Engineer: A phenylalanine on a beta strand, with hydrophobic neighbours and charged residues beyond them, marks this site on the ATP synthase epsilon chain.

The target sequence is: MAELNVEIVSEERSIWSGAASAVSARTVNGEIGILPGHTPMLAVLGDGEVVVRTTDGGTVTAQAHGGFFSVDHDRVVIAATSARLGDAAAA

The starting binder, a nanobody, is: QVQLQESGGGLVQPGGSLRLSCAASGYTSGLVQANWVRQAPGEGREWVSGIVAGSGGTYYADSVKGRFTIARDNVKNTLYLLMDSLKSDDTAVYYCARLNRDLPLSPLLLYWGQGTQVTVSS

Analyst: That is the target's Phe68, numbering each chain sequentially and using no antibody scheme. Every structure and change in binding here is a computer prediction, with nothing measured in a lab.

Engineer: The binder's Gly50, in CDR2, only grazes the target's Leu42. Is this a worse binder after Gly50Glu than the starting design is?

Analyst: Yes, it is predicted to bind far worse. The variant has no reliable placement on the target, so any reason is an inference. A long, charged side chain may be hard to fit beside hydrophobic Leu42.

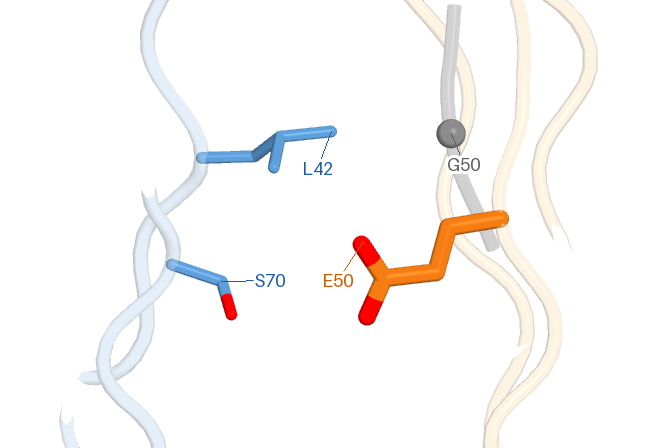
Gly50Glu near target Leu42 and Ser70, with the old side chain gray, the new one orange and target residues blue. Dashes in these pictures mark polar contacts in a single prediction; some don't hold up in repeat predictions, and the text doesn't count them.

Engineer: Gln33 in CDR1 rests against target Leu42 and hydrogen-bonds to Ser70. Might you tell me if Gln33Met makes this a weaker binder?

Analyst: Yes, a weaker one in the prediction, with no dependable pose. Methionine has similar reach but no amide, so the loss of hydrogen bonding may be the cost.

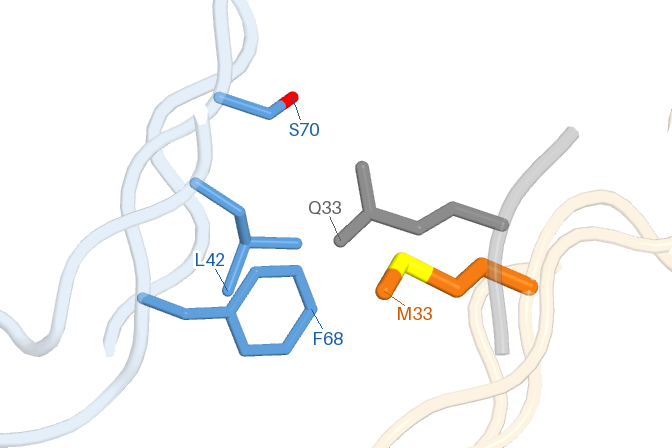
Gln33Met with target Leu42, Phe68 and Ser70.

Engineer: Leu108 in CDR3 lies against the target's Glu7 and Val77. Does the Leu108Asn variant bind less well than the running best?

Analyst: Yes, less well as modelled, and its contacts are uncertain. A polar amide is probably a poor partner for Val77, which offers no side-chain hydrogen bond to make up for lost water.

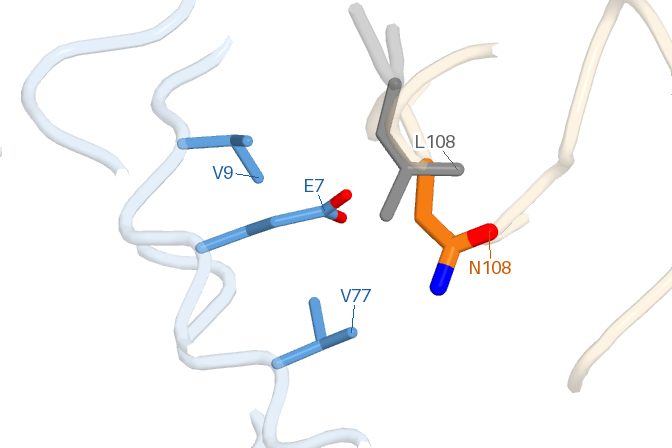
Leu108Asn with target Glu7, Val9 and Val77.

Engineer: How does Leu108Val, at that same spot beside Glu7 and Val77, change affinity?

Analyst: It probably leaves predicted affinity about unchanged, so leucine stays. Valine loses Val77 but still touches Glu7 and makes a backbone hydrogen bond to it. Taken with asparagine, this suggests that nonpolar character matters more here than exact length.

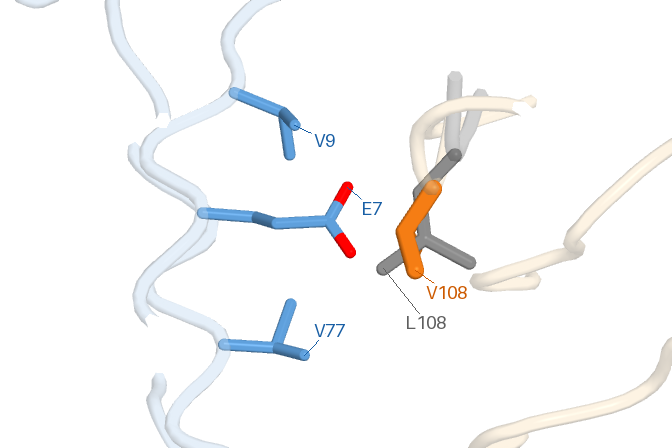
Leu108Val with target Glu7, Val9 and Val77.

Engineer: Next along CDR3, Leu109 has only a glancing contact with target Glu12. Is the binder worse after Leu109Ala?

Analyst: Yes, it is expected to bind worse, and no clear pose emerges. So light a contact doesn't explain the loss, though leucine might help shape the loop.

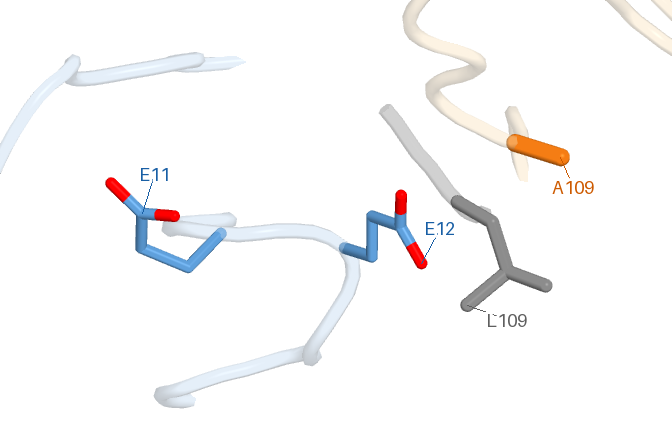
Leu109Ala with target Glu11 and Glu12.

Engineer: Leu99 in CDR3 nestles against the target's Phe68, Val77 and Ala79. Could you tell me whether Leu99Met weakens binding?

Analyst: Yes, computed binding is weaker, with no trustworthy arrangement to inspect. Methionine is also hydrophobic, so its longer, more flexible chain may be the difficulty.

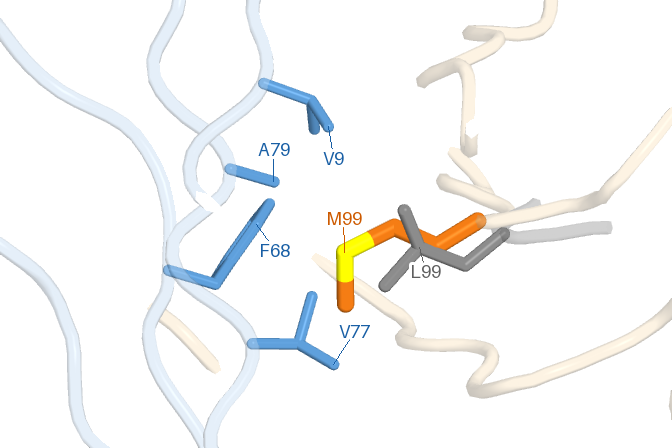
Leu99Met with target Val9, Phe68, Val77 and Ala79.

Engineer: Back at the binder's Gln33, which meets target Leu42 and Ser70, does the Gln33Ala variant bind less well than the running best?

Analyst: Yes, less well by prediction, and its position on the target is unclear. A methyl group presumably falls short of Leu42, and it cannot hydrogen-bond to Ser70.

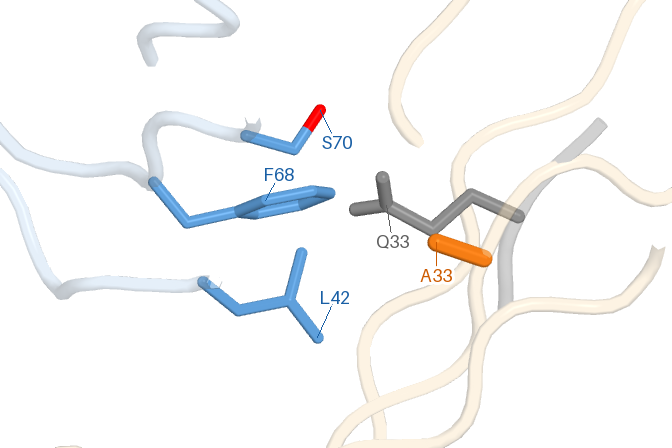
Gln33Ala with target Leu42, Phe68 and Ser70.

Engineer: How does Leu99Phe change affinity, with a ring replacing the leucine that touches target Phe68, Val77 and Ala79?

Analyst: It probably lowers it, going by the prediction, which settles on no convincing complex. Aromatic rings can stack, but this space may be too tight for another one.

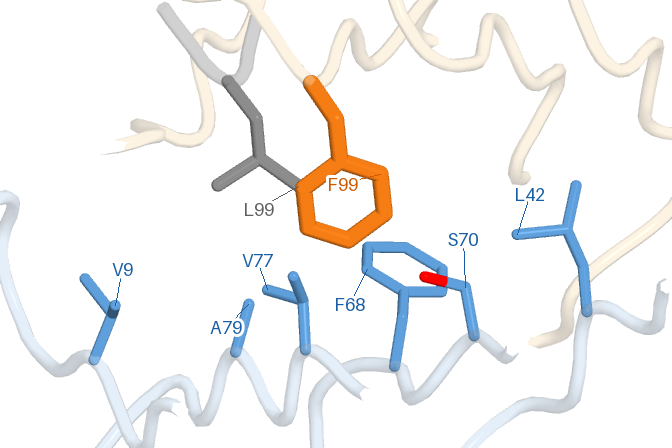
Leu99Phe with target residues including Phe68, Val77 and Ala79.

Engineer: Gly54 in CDR2 has no lasting contact with the target. Is the binder worse after Gly54Glu?

Analyst: No, it is predicted to bind better, and this becomes the running best. Glu54 forms a salt bridge with target Arg75, while the binder's Trp112 gains a hydrogen bond to target Glu11. The gain plausibly comes from reaching a polar edge of the site that glycine leaves unused.

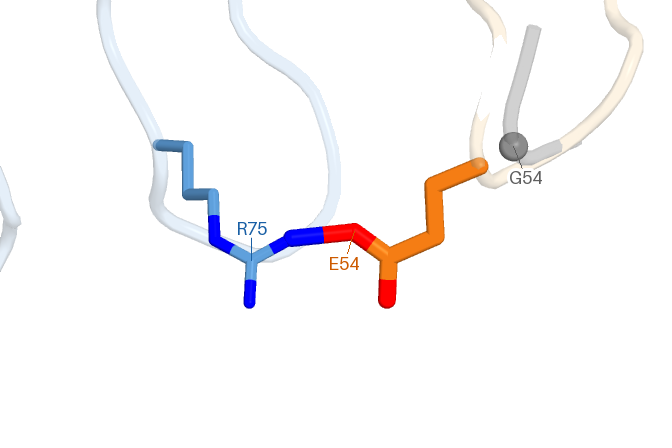
Gly54Glu with target Arg75.

Engineer: In that design, the binder's Leu99 touches target Val77 and Ala79. I wonder whether Leu99Arg makes it a weaker binder.

Analyst: Yes, a far weaker one as computed, without a credible pose. Arginine likely forces both length and an unpaired charge into a hydrophobic patch.

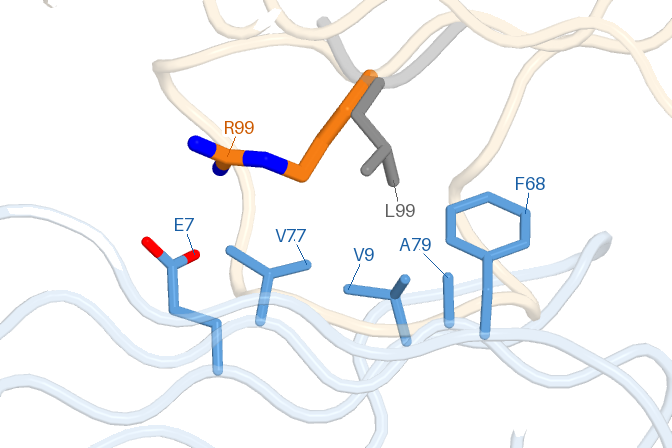
Leu99Arg laid onto the earlier design's pose, with target Glu7, Val9, Phe68, Val77 and Ala79.

Engineer: Val52 in CDR2 leans on target Asp72. Does the Val52Leu variant bind less well than the running best?

Analyst: No, it binds better in the prediction, so Leu52 is carried forward with Glu54. It still touches Asp72, and the binder's Ser55 gains a backbone hydrogen bond to that residue. Elsewhere, binder Leu110 loses target Ser10, and Trp112 loses its bond to Glu11. The longer side chain may seat CDR2 well enough to outweigh those losses.

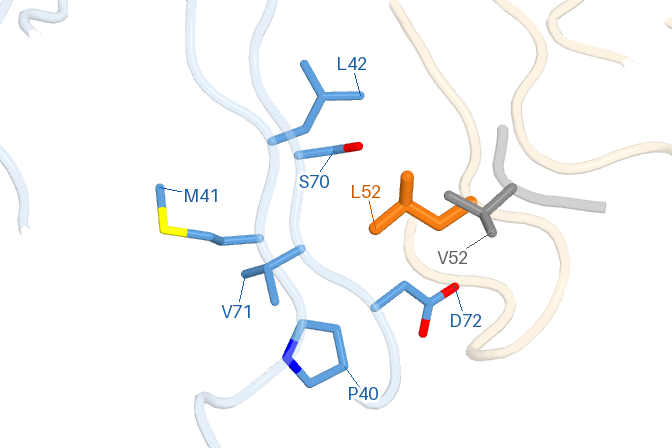
Val52Leu with target Pro40, Met41, Leu42, Ser70, Val71 and Asp72.

Engineer: The binder's Leu99 now contacts target Phe68, Val77 and Ala79. How does Leu99Tyr change affinity?

Analyst: It probably lowers it, and the predicted drop is large. Tyrosine keeps Phe68 and Ala79 but trades Val77 for the target's Val9. Binder Leu108 comes away from target Glu7, and Leu109 from target Arg13, suggesting that the bulky ring displaces the rest of CDR3.

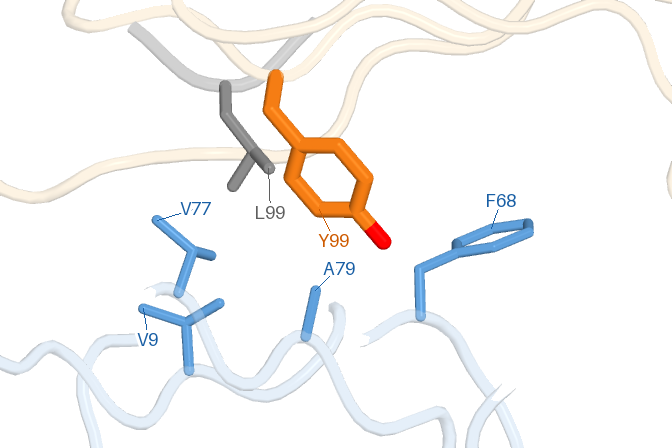
Leu99Tyr with target Val9, Phe68, Val77 and Ala79.

Engineer: Ser55 in CDR2 touches target Pro40 and hydrogen-bonds to Asp72 through backbone and side chain. Is the binder worse after Ser55Thr?

Analyst: Yes, it is modelled to bind far worse. Threonine merely brushes target Asp72 and His73. Binder Glu54 loses its hold on those residues, and binder Tyr59 its hydrogen bond to Pro40, although Leu110 and Trp112 regain their Ser10 and Glu11 contacts. The hydroxyl survives, so the added methyl probably disrupts a closely fitted turn.

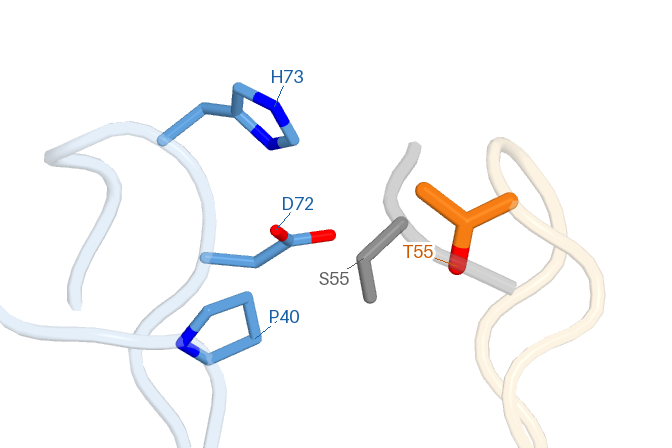
Ser55Thr with target Pro40, Asp72 and His73.

Engineer: Tyr59 in CDR2 lies across target Met41 and Leu42 as well as bonding to the backbone of Pro40. Might Tyr59Leu make this a weaker binder?

Analyst: Yes, a much weaker one by prediction. Leucine retains only Leu42. Binder Glu54 also loses its backbone bond to Asp72, and Leu109 its contact with Arg13. Tyrosine seems to suit this stretch because its ring covers nonpolar side chains while its hydroxyl reaches the backbone.

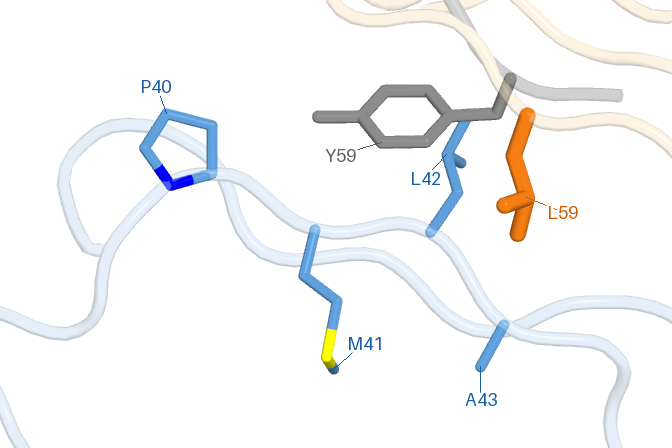
Tyr59Leu with target Pro40, Met41, Leu42 and Ala43.

Engineer: In the running best, Gln33 sits against target Leu42 and Phe68. Does the Gln33Ile variant bind less well?

Analyst: Yes, less well as computed. Isoleucine touches target Phe68, Ser70 and Val77, while binder Leu99 loses Val77 and Leu108 loses a backbone bond to Glu7. Methionine, alanine and isoleucine all fall short, which suggests that a polar amide is useful near Ser70, even though that hydrogen bond is not always present.

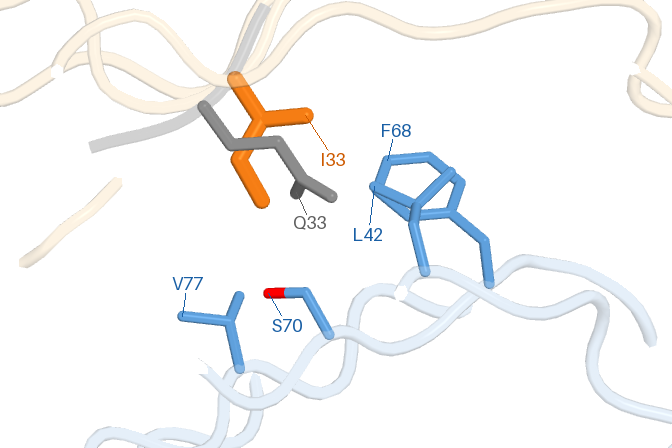
Gln33Ile with target Leu42, Phe68, Ser70 and Val77.

Engineer: How does Leu99Val change affinity, shortening the side chain that meets target Phe68, Val77 and Ala79?

Analyst: It probably raises it, and the predicted gain is large, so Val99 joins Leu52 and Glu54 in the running best. Valine itself touches only Ala79, but the binder's Val32, Val37 and Leu52 now reach target Val77, Phe68 and Pro40, respectively. Binder Trp47 loses Leu42, Glu54 its salt bridge, and Leu108 its backbone bond to Glu7. A compact side chain may let the surrounding surfaces settle closer, which would also explain why the larger replacements fare worse.

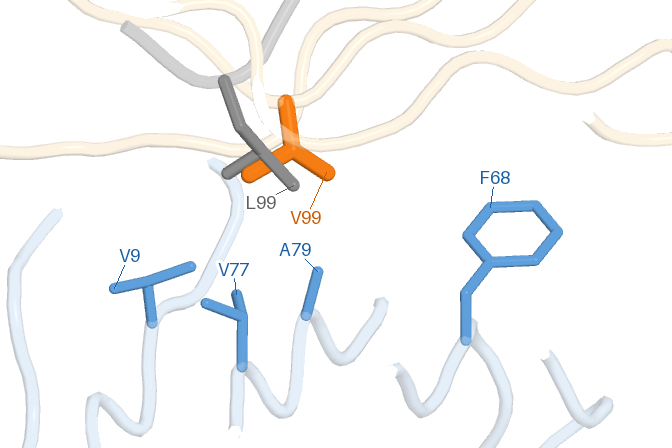
Leu99Val with target Val9, Phe68, Val77 and Ala79.

Engineer: Ile51 in CDR2 just skims target Leu42. Is the binder worse after Ile51Phe than the running best is?

Analyst: No, it is expected to bind about the same, and isoleucine stays. Phenylalanine hardly reaches Leu42 either, so this side chain probably contributes little to the interface.

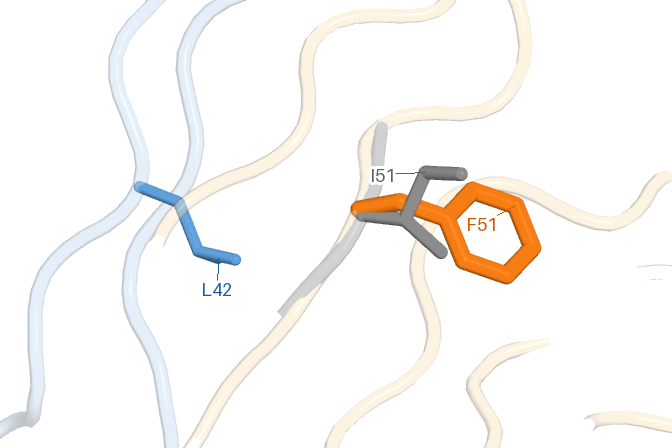
Ile51Phe with target Leu42.

Engineer: The binder's Leu52 now fits among target Pro40, Met41, Leu42 and Asp72. Can you tell me if Leu52Tyr weakens binding?

Analyst: Yes, predicted binding is far weaker. Tyrosine hydrogen-bonds to the backbone of target Met41 and Val71 and touches Leu42, Ser70 and Asp72. However, binder Val32 loses Val77, and Glu54 loses both His73 and its backbone bond to Asp72. The ring may be too large, making its own bonds at the expense of the wider fit.

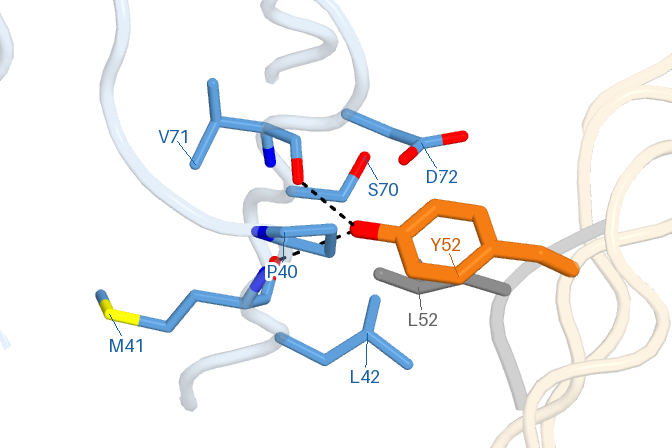
Leu52Tyr with target Pro40, Met41, Leu42, Ser70, Val71 and Asp72.

Engineer: The binder's Glu54 touches target His73 and has a backbone hydrogen bond to Asp72, whose negative charge lies near its own. Does the Glu54Lys variant bind less well?

Analyst: Yes, less well as modelled. Lysine keeps that bond and the His73 contact. Binder Val32 shifts from Val77 to Arg75, and binder Pro107 gains target Ser14, while Val99 loses Ala79 and Leu109 loses Glu12. The local contacts don't explain the drop, though a positive charge may be unwelcome in the region of Arg75.

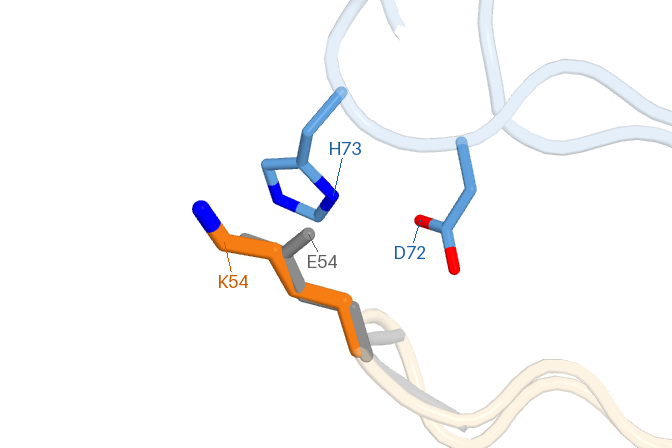
Glu54Lys with target Asp72 and His73.

Engineer: Which design is best overall?

Analyst: The one carrying Val52Leu, Gly54Glu and Leu99Val. It is predicted to bind far better than the start, with a confidently modelled interface.

Its sequence is: QVQLQESGGGLVQPGGSLRLSCAASGYTSGLVQANWVRQAPGEGREWVSGILAESGGTYYADSVKGRFTIARDNVKNTLYLLMDSLKSDDTAVYYCARVNRDLPLSPLLLYWGQGTQVTVSS

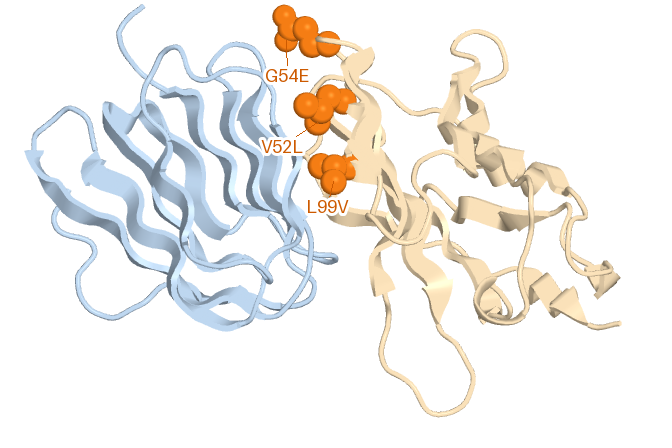
The whole final complex, with the target pale blue, the binder pale orange and side chains that differ from the start as orange spheres.

Engineer: What does this target want from a binder?

Analyst: The predictions favor close, largely nonpolar cover over its Phe68, Val77 and Ala79. The binder's Asn35, Val37, Trp47, Ala97, Leu110 and Trp112 surround Phe68, though none is varied here. Binder position 99 does best with compact valine, 108 accepts leucine or valine, and 109 prefers leucine to alanine. Glutamine at 33 suits the mixed surface of target Leu42 and Ser70, while binder Arg101 pairs with target Glu7.

In CDR2, facing the target's Pro40 to Leu42 stretch and Asp72, they favor leucine at 52, a small hydrogen-bonding serine at 55, and tyrosine's ring and hydroxyl at 59. Glutamate is preferred at 54, although its salt bridge is absent from the final model.

They argue against long, aromatic or positively charged side chains at 99, glutamate at 50, asparagine at 108, lysine at 54, nonpolar replacements at 33 or 59, and bulk beyond leucine at 52 or serine at 55. Above all, they favor side chains that let their neighbours fit, even when another choice would touch more of the target itself.